The target here is a lipoyl-binding domain-containing protein from Clostridia, and the binder is a nanobody, a single antibody domain that reaches its target mainly through three loops, CDR1, CDR2 and CDR3. Lipoyl domains are best known for carrying a lipoyl group on a lysine side chain within large enzyme complexes. The structures and outcomes below were all computed by a prediction model, and none has been checked by experiment.

The target's sequence was: MAEIITMPRLGSTMKEGTIIEWLKKEGDHIDEGEELFVVETSKLTNEVESEVEGFLLKILAEAADEDADETAAIPCQSPVCIIGEKDEDISDLLEQCK
The starting nanobody was: QVQLQESGGGLVQPGGSLRLSCAASGRTLSNYFVSWFRQAPGKEREFVAVAYWGGSFTFYADSVQGRFTVSRDDAKNTVYLQMNSLKPEDTAVYYCAILEVENGRLEPSYWGQGTQVTVSA

A model of the two together, with the target as the first chain:
Amino acid sequence: MAEIITMPRLGSTMKEGTIIEWLKKEGDHIDEGEELFVVETSKLTNEVESEVEGFLLKILAEAADEDADETAAIPCQSPVCIIGEKDEDISDLLEQCK
Amino acid sequence: QVQLQESGGGLVQPGGSLRLSCAASGRTLSNYFVSWFRQAPGKEREFVAVAYWGGSFTFYADSVQGRFTVSRDDAKNTVYLQMNSLKPEDTAVYYCAILEVENGRLEPSYWGQGTQVTVSA
């Protein structure tokens, strides 16, 4: 089943982060523990690992340009991508909205 | 407190157009999925369209693909549904909803009250 991945809280004081690079592209297979993207905050830069196995179906939050200002930061728990079965129709995410 | 208000419904002839609005208050729509649903009398509520406010992602039900378009106005915190080439089968109450992510899935967390669209000769 398709799953929406959100911006993780990487530290207790983190409220938002900027995606500066995607390490995978749409269509790639992702193993649990594989690095998905790089997040930058005011204090650190870290790779974010996937907690699930599947295929990267859609990137929702694109990586910011090098010159992006702080409006490029996205809050923790905001959607960043969709991972699911190969070629899965994302309409399955909407079936629970009845 | 989050509130959604739909407007723009009405009576229209087949082939006509309407634009629905969904104005949000109490929360900015940034980084949320916002969706349109509709419910005709005696039928289950059905998905119409969804947009992710943080990017360009949109998705439409097959029955409205190519006729309906979702857009937004960030300054007004408002989502629109432009409905063209309307058919009698589009007659329904239209609702907007903010969807939140719960356990990796989209859940409607806030609903508007609905606006009636009637397509009749």
């Amino acid at each position: 089943m398709a799953e929406i991945i959100t911006m993780p809280r990487l530290g207790s004081t983190m409220k938002e982060g900027t995606i500066i690079e995607w390490l995978k592209k749409e269509g790639d297979h992702i193993d649990e523990g594989e690095e998905l993207f790089v997040v930058e905050t005011s204090k650190l830069t870290n790779e974010v690992e996937s907690e699930v196995e599947g295929f990267l179906l859609k990137i929702l939050a694109e990586a910011a340009d090098e010159d992006a200002d702080e409006t490029a930061a996205i809050p923790c728990q905001s959607p960043v991508c969709i991972i699911g079965e190969k070629d899965e129709d994302i309409s399955d995410l909407l079936e629970q909205c009845k | 407190q989050v509130q959604l208000q739909e407007s723009g419904g009405g009576l229209v002839q087949p082939g006509g157009s309407l634009r629905l609005s969904c104005a949000a208050s109490g929360r900015t729509l940034s980084n949320y999925f916002v969706s349109w649903f509709r419910q005709a009398p005696g039928k289950e509520r059905e998905f119409v369209a969804v947009a992710y406010w943080g990017g360009s992602f949109t998705f439409y039900a097959d029955s409205v693909q190519g006729r309906f378009t979702v857009s937004r106005d960030d300054a007004k915190n408002t989502v629109y549904l432009q409905m063209n080439s309307l058919k009698p089968e589009d007659t329904a109450v239209y609702y907007c909803a903010i969807l939140e992510v719960e356990n990796g899935r989209l859940e409607p967390s806030y609903w508007g009250q609905g606006t009636q669209v009637t397509v009749s000769a």

Residues are numbered sequentially along each chain, not by an antibody numbering scheme. The chemical problem was a mixed surface. The target offered greasy residues, among them I4, L60, P79, L94 and C97, yet its sequence is rich in glutamate and aspartate, and polar groups lay among the greasy ones. A binder had to bury nonpolar side chains without stranding a charge or a polar group. In its modelled pose, the starting design placed F33 of CDR1 on I4, L60 and P79, while Y52 of CDR2 touched L60 and P79 and its side chain hydrogen-bonded to the backbone of P79. F57, also in CDR2, lay on K58, L60 and I90. In CDR3, V101 and L106 both reached I4, and L99 and P108 met C97. This design was the first parent, the one each new mutant was compared with.

The first mutant carried P108R, near the end of CDR3. Relative to the parent, P108R seemed to disfavor predicted complex formation with the target, and by a large margin. The parent's proline had rested on the target's C97. The model could not place the arginine reliably, so its new contacts are unknown. A likely reason is that a long, charged side chain suited this spot poorly where a compact, nonpolar one had been. The parent stayed as it was.

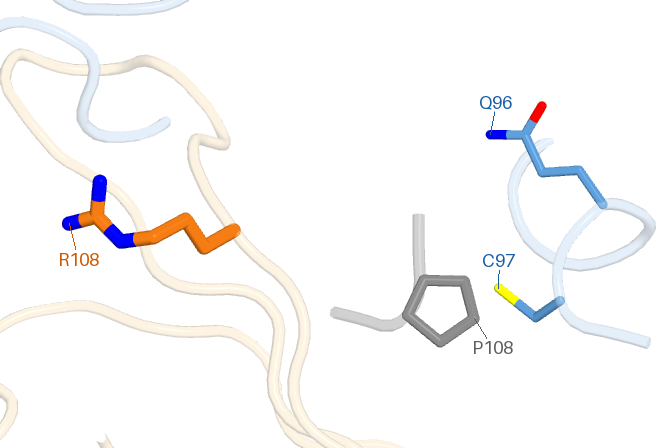
Close-up of P108R laid onto the earlier design's pose, with the old side chain in gray, the new one in orange and the target's Q96 and C97 in blue. Dashes in these pictures mark polar contacts in a single prediction; the description keeps to bonds found in a majority of the models.

The second mutant combined L99I, G104L and R105N, all in CDR3. Placed in the parent together, they shifted predicted binding to the target unfavorably, again by a lot. In the parent, L99 touched C97, G104 paired backbone to backbone with I4, and R105 lay against M1 and Q96. No trustworthy pose came out for the mutant, and with three edits made at once the loss cannot be assigned to any one of them. The parent was kept.

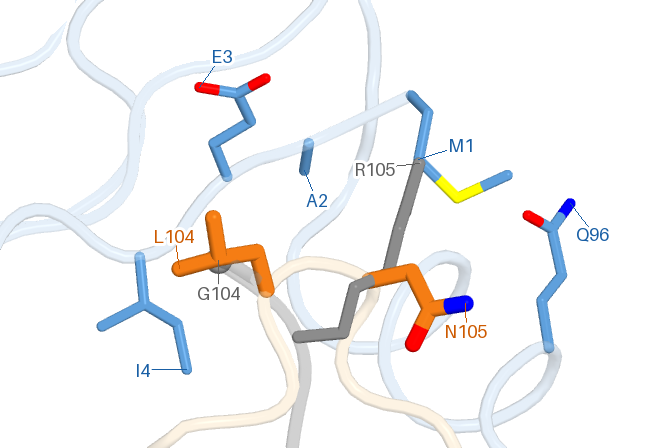
Close-up of G104L and R105N, with the target's M1, A2, E3, I4 and Q96.

The next mutant returned to position 108 with P108I. In the event of this edit, affinity for the target was predicted to stay put. Isoleucine met C97 just as proline had. One nonpolar side chain had replaced another, which probably explains why so little changed. The parent was not replaced.

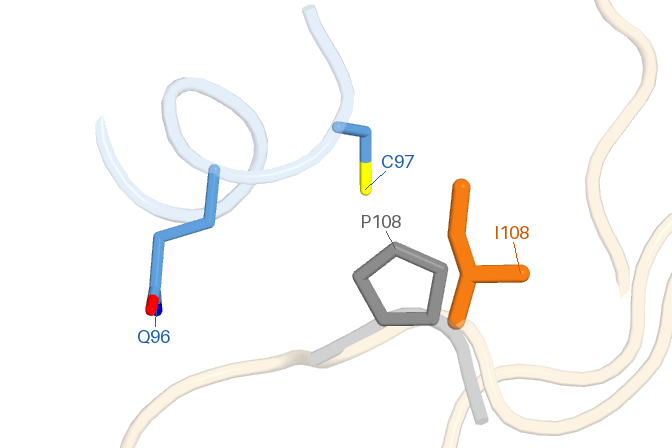
Close-up of P108I, with the target's Q96 and C97.

L106N came next, also in CDR3. For this mutant, the predicted strength of binding shrank greatly. The parent's L106 had lain against the target's I4, a greasy partner for a greasy side chain. The asparagine could not be placed with confidence. Its strongly polar amide was probably a poor substitute beside I4. The parent remained in place.

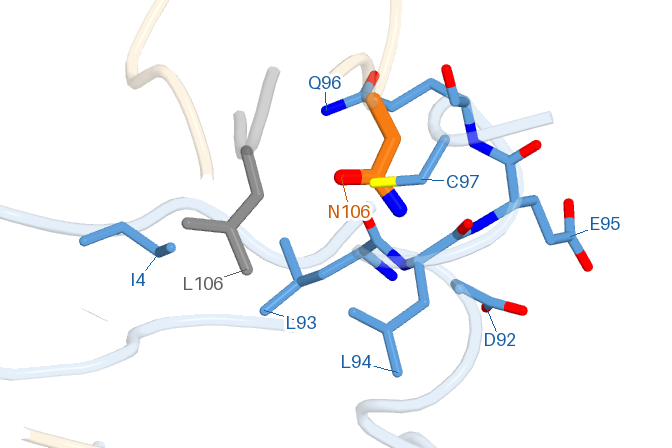
Close-up of L106N laid onto the earlier design's pose, with the target's I4, D92, L93, L94, E95, Q96 and C97.

The following mutant joined F33Y in CDR1 to R105K and E107R in CDR3. With the parent as the point of comparison, the predicted binding outcome was a large loss. F33 had covered I4, L60 and P79, R105 had touched M1 and Q96, and E107 had only grazed Q96. The mutant's pose was too uncertain to show what replaced those contacts. Any of the three edits, or their combination, could be at fault, so this was no clean test of tyrosine at position 33. The parent carried on.

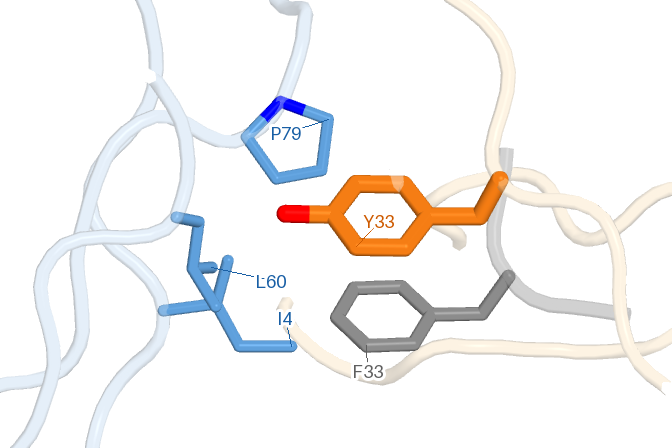
Close-up of F33Y, with the target's I4, L60 and P79.

N31E changed a single CDR1 residue. Relative to the parent, it seemed to disfavor predicted complex formation strongly. N31 had been in contact with the target's S78. Glutamate is slightly longer than asparagine and, more importantly, negatively charged. With no dependable pose to inspect, the best inference is that the new charge was unwelcome near S78. The parent was unchanged.

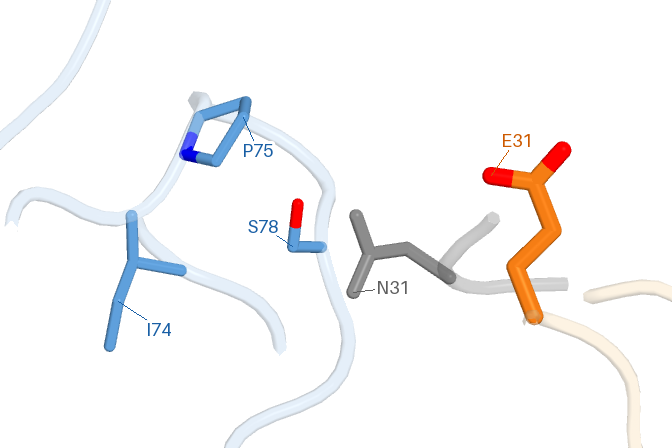
Close-up of N31E, with the target's I74, P75 and S78.

Another triple mutant brought together Y52H and G55D in CDR2 and P108A in CDR3. Placed in the parent, the set shifted predicted binding unfavorably and by a wide margin. Y52 had touched L60 and P79 and given a side-chain hydrogen bond to the P79 backbone. G55 had only skimmed L60, and P108 had rested on C97. No reliable pose emerged. Y52 had the most contacts to lose, but the three effects were never separated. The parent was retained.

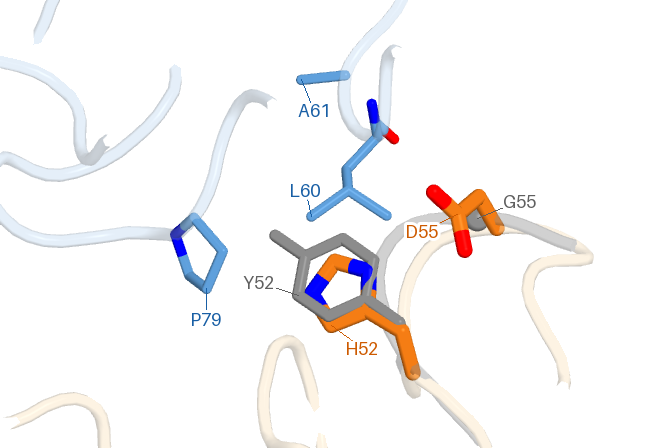
Close-up of Y52H and G55D, with the target's L60, A61 and P79.

L106T tested a different polar residue at position 106. In the event of this edit, affinity was predicted to stay about where it was. The parent's leucine had lain on I4, whereas the threonine side chain hydrogen-bonded to the backbone of the target's L93. Nearby, F37 picked up contact with Q96, F47 with E95 and F57 with L94. Threonine is polar but keeps a methyl group, which may be why it was tolerated where asparagine was not. A tie did not displace the parent.

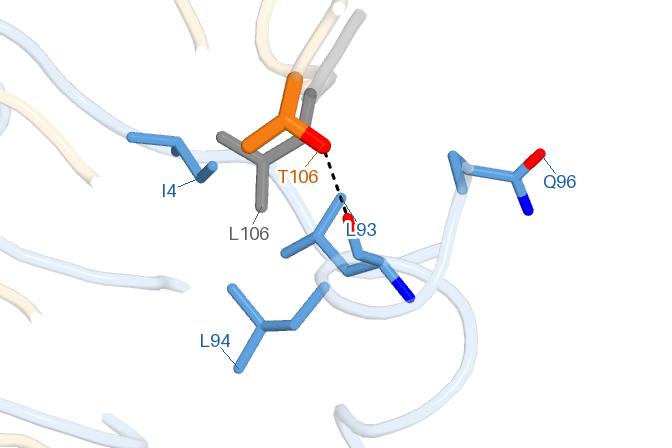
Close-up of L106T, with the target's I4, L93, L94 and Q96.

Three CDR3 edits followed together: L99D, G104S and L106H. For this mutant, the predicted strength of binding shrank severely. The parent residues had supplied contact with C97, a backbone pairing with I4, and a nonpolar contact with I4, respectively. The model settled on no clear arrangement for the mutant. Two greasy leucines had become a charged and a polar residue, a plausible source of trouble, though the share of each edit is unknown. The parent stood.

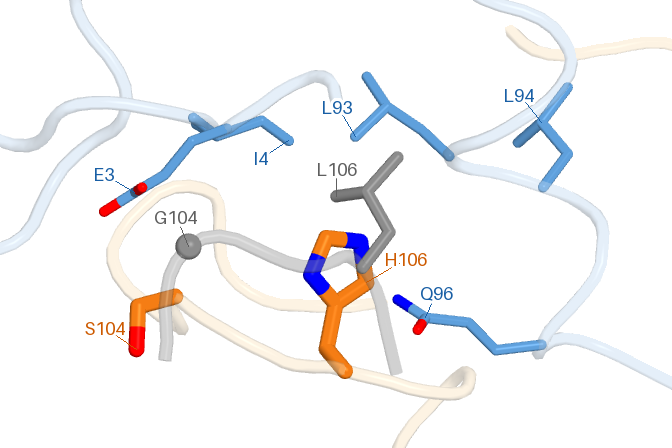
Close-up of L106H and G104S laid onto the earlier design's pose, with the target's E3, I4, L93, L94 and Q96.

The next mutant carried Y52N in CDR2 with L99Y and L106E in CDR3. Compared with the parent, its predicted binding outcome was a large loss. In the parent, Y52 had worked on L60 and P79, L99 on C97 and L106 on I4. The new pose could not be trusted. The edits removed an aromatic ring and put a negative charge where a leucine had faced I4. Either could have hurt, and the mutant does not say which. The parent was kept.

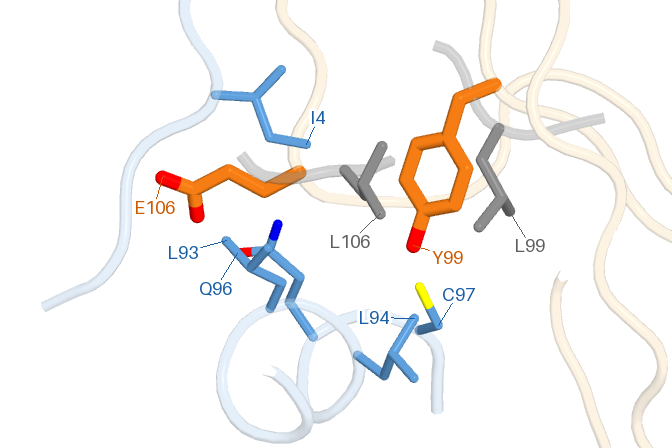
Close-up of L106E and L99Y laid onto the earlier design's pose, with the target's I4, L93, L94, Q96 and C97.

R105Y was a single edit in CDR3. Relative to the parent, it seemed to leave predicted complex formation with the target unaffected. Arginine had touched M1 and Q96; tyrosine kept M1 and exchanged Q96 for L93. Both are large side chains able to lie along a nonpolar neighbor, which may be why one could stand in for the other. The parent did not change.

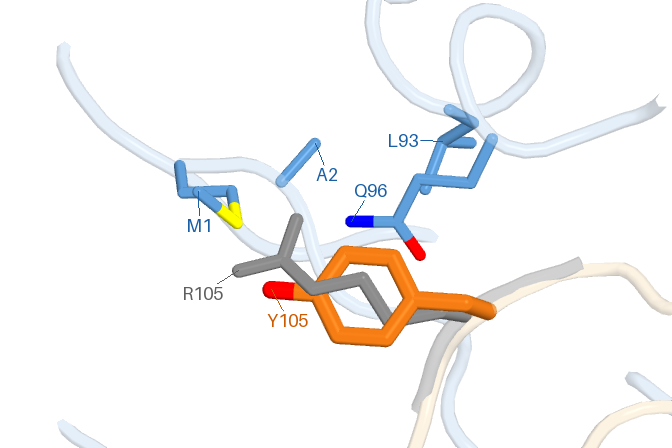
Close-up of R105Y, with the target's M1, A2, L93 and Q96.

Y52W, L99Y and L106D were then tried together. Placed in the parent, they shifted predicted binding unfavorably and heavily. The parent contacts at stake were those of Y52 with L60 and P79, L99 with C97, and L106 with I4. No firm pose was available for the mutant. Tryptophan kept an aromatic ring at position 52, but aspartate put a charge at position 106, and the combination hides which edit mattered. The parent was left alone.

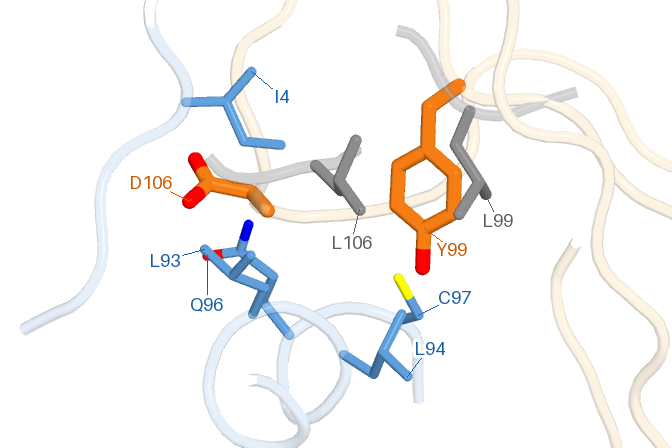
Close-up of L106D and L99Y laid onto the earlier design's pose, with the target's I4, L93, L94, Q96 and C97.

P108V tried one more nonpolar residue at the end of CDR3. In the event of this edit, affinity was predicted to stay put. Valine touched C97, as proline had. The likely reason is the simple one: the side chain remained compact and nonpolar. The parent held its place.

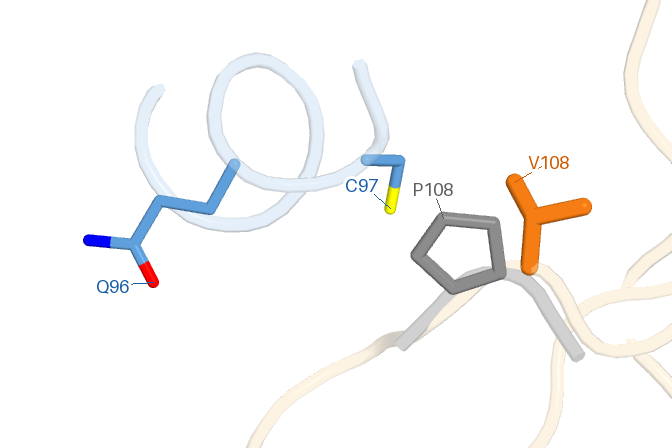
Close-up of P108V, with the target's Q96 and C97.

The next mutant combined S30G in CDR1 with G104R and P108A in CDR3. For this mutant, the predicted strength of binding grew clearly. Residue 30 had no steady contact before or after, and A108 gave up the proline's contact with C97. R104 kept the backbone pairing with I4 and added salt bridges to the target's E3 and E51, along with contact to V52. A positive side chain meeting two negative ones is a sensible explanation, but the edits were not separated, so the credit stays shared. This mutant became the parent, carrying G30, R104 and A108.

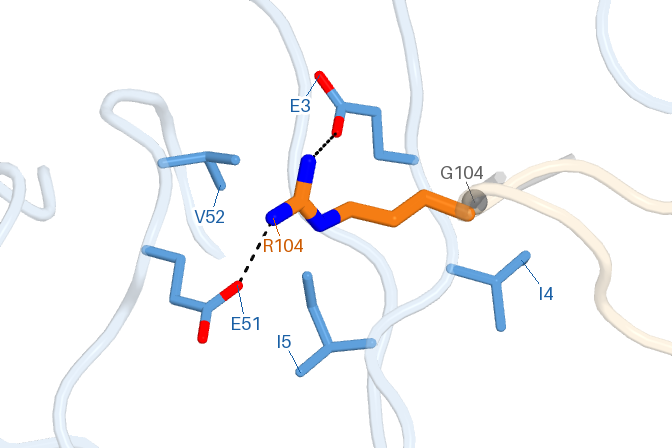
Close-up of G104R, with the target's E3, I4, I5, E51 and V52.

L29S, in CDR1, was tested on that new parent. With the parent as the point of comparison, the predicted binding outcome was a clear gain. L29 had made no steady contact, and S29 came only marginally near P75. Elsewhere, the backbone of N31 gained a hydrogen bond to S78 and V101 reached P79, while F57 lost I90. Since position 29 itself did so little, the benefit may have come from removing a bulky, greasy side chain that had no partner on the target. The mutant became the parent, with S29 carried forward.

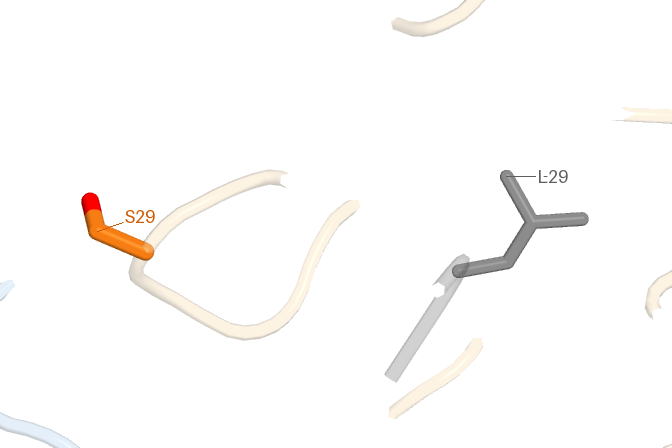
Close-up of L29S, with the old binder laid onto the new pose and no target residue close enough to be drawn.

S29A then replaced that serine. Relative to the parent, it seemed to leave predicted complex formation unaffected. Alanine stayed at the margin of the interface, close to P75 and Q77 without settling on either. Serine's hydroxyl therefore appeared dispensable, which fits the idea that a small side chain was what counted here. The parent, with S29, was kept.

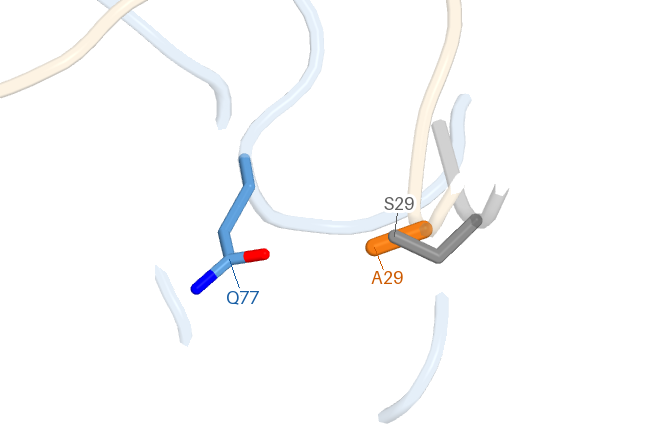
Close-up of S29A, with the target's Q77.

F33I changed the CDR1 phenylalanine by itself. Placed in the parent, it shifted predicted binding unfavorably, a plain loss though not a drastic one. In this parent, F33 touched L60 and P79; isoleucine held P79 but let go of L60. Isoleucine is greasy too, so the likely shortfall was the missing breadth of the aromatic ring. The parent kept F33.

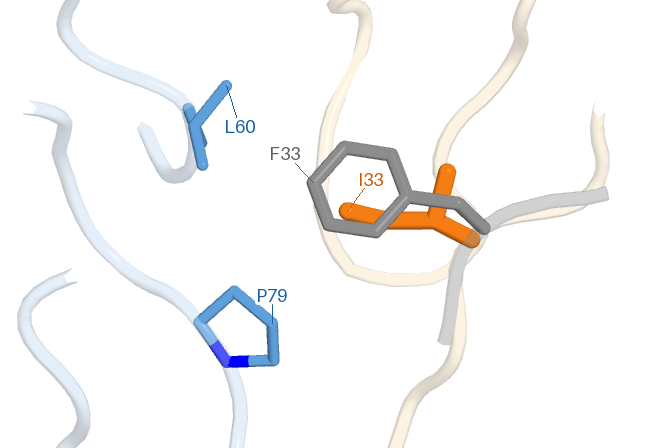
Close-up of F33I, with the target's L60 and P79.

F57L put a similar question to CDR2. In the event of this edit, affinity was predicted to decrease, again plainly. Leucine touched the same two target residues as phenylalanine, K58 and L60, so the list of contacts does not explain the drop. Loss of the flat aromatic ring is a reasonable guess. F57 remained in the parent.

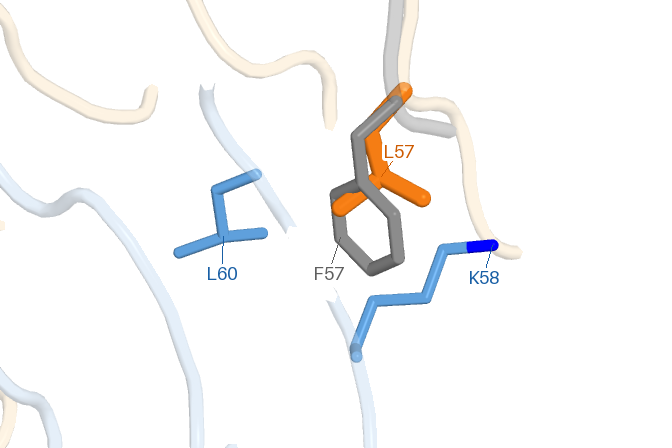
Close-up of F57L, with the target's K58 and L60.

F57Y tested another side chain at the same place. For this mutant, the predicted strength of binding grew by a large step. Y57 held K58 and L60 and also touched I90. Further off, F37 reached K98, R105 reached L93, and F59 gained D89 while losing S91. Tyrosine keeps the ring and adds a hydroxyl, a combination that probably suits a spot with both greasy and charged neighbors. The mutant became the parent.

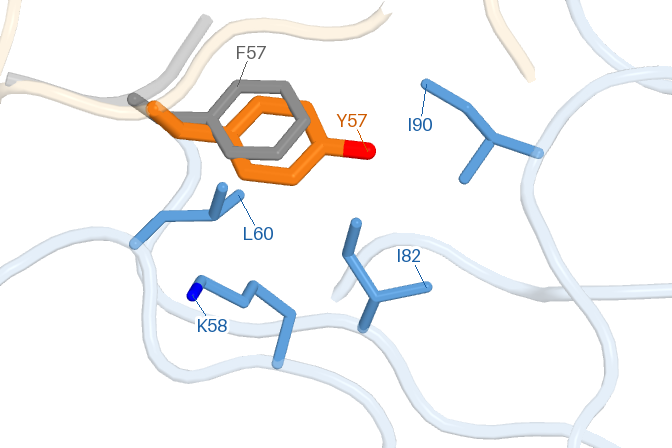
Close-up of F57Y, with the target's K58, L60, I82 and I90.

That mutant was the overall best, predicted to bind far better than the starting design. It carried five edits: L29S, S30G, F57Y, G104R and P108A. Its modelled interface was a confident one.

The final sequence was: QVQLQESGGGLVQPGGSLRLSCAASGRTSGNYFVSWFRQAPGKEREFVAVAYWGGSYTFYADSVQGRFTVSRDDAKNTVYLQMNSLKPEDTAVYYCAILEVENRRLEASYWGQGTQVTVSA

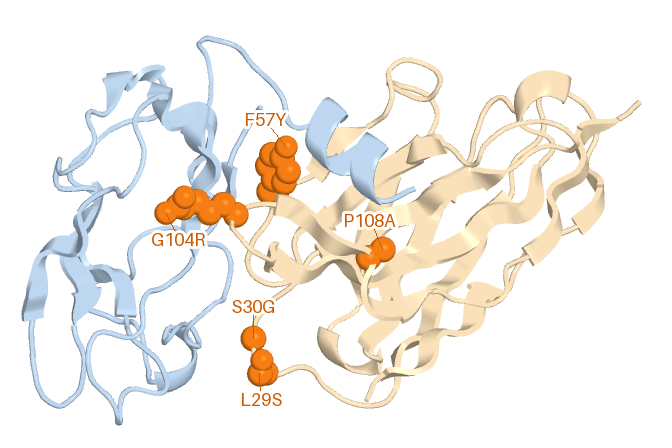
The whole final complex, with the target in pale blue, the binder in pale orange, and the side chains that differ from the start shown as orange spheres.

What, then, did the predictions favor against this target? First, aromatic rings in CDR1 and CDR2. At position 33, phenylalanine was preferred to isoleucine over L60 and P79; tyrosine there was tried only in company. At position 57, beside K58, L60 and I90, tyrosine was best, phenylalanine next and leucine poorer. Y52 contacted L60 and P79 throughout, and every mutant that replaced it fell sharply, but always with other edits present.

In CDR3, the predictions favored a positive charge at position 104, facing E3 and E51, although that arginine arrived with two other edits. Position 106, near I4 and L93, accepted leucine or threonine but not asparagine; histidine, glutamate and aspartate appeared only in failing combinations. Position 99, against C97, is best left as leucine for now, since its replacements were never tested alone. Position 108 tolerated proline, isoleucine or valine, and alanine was present in the best design, but arginine was strongly disfavored. Position 105 accepted arginine or tyrosine.

At the edge of CDR1, a small residue at position 29 was favored over leucine, and a negative charge at position 31, near S78, is one to avoid. In short, the predictions favor aromatic rings over the greasy patch, a positive charge opposite the glutamates, and no charged side chain where a compact nonpolar one already fits.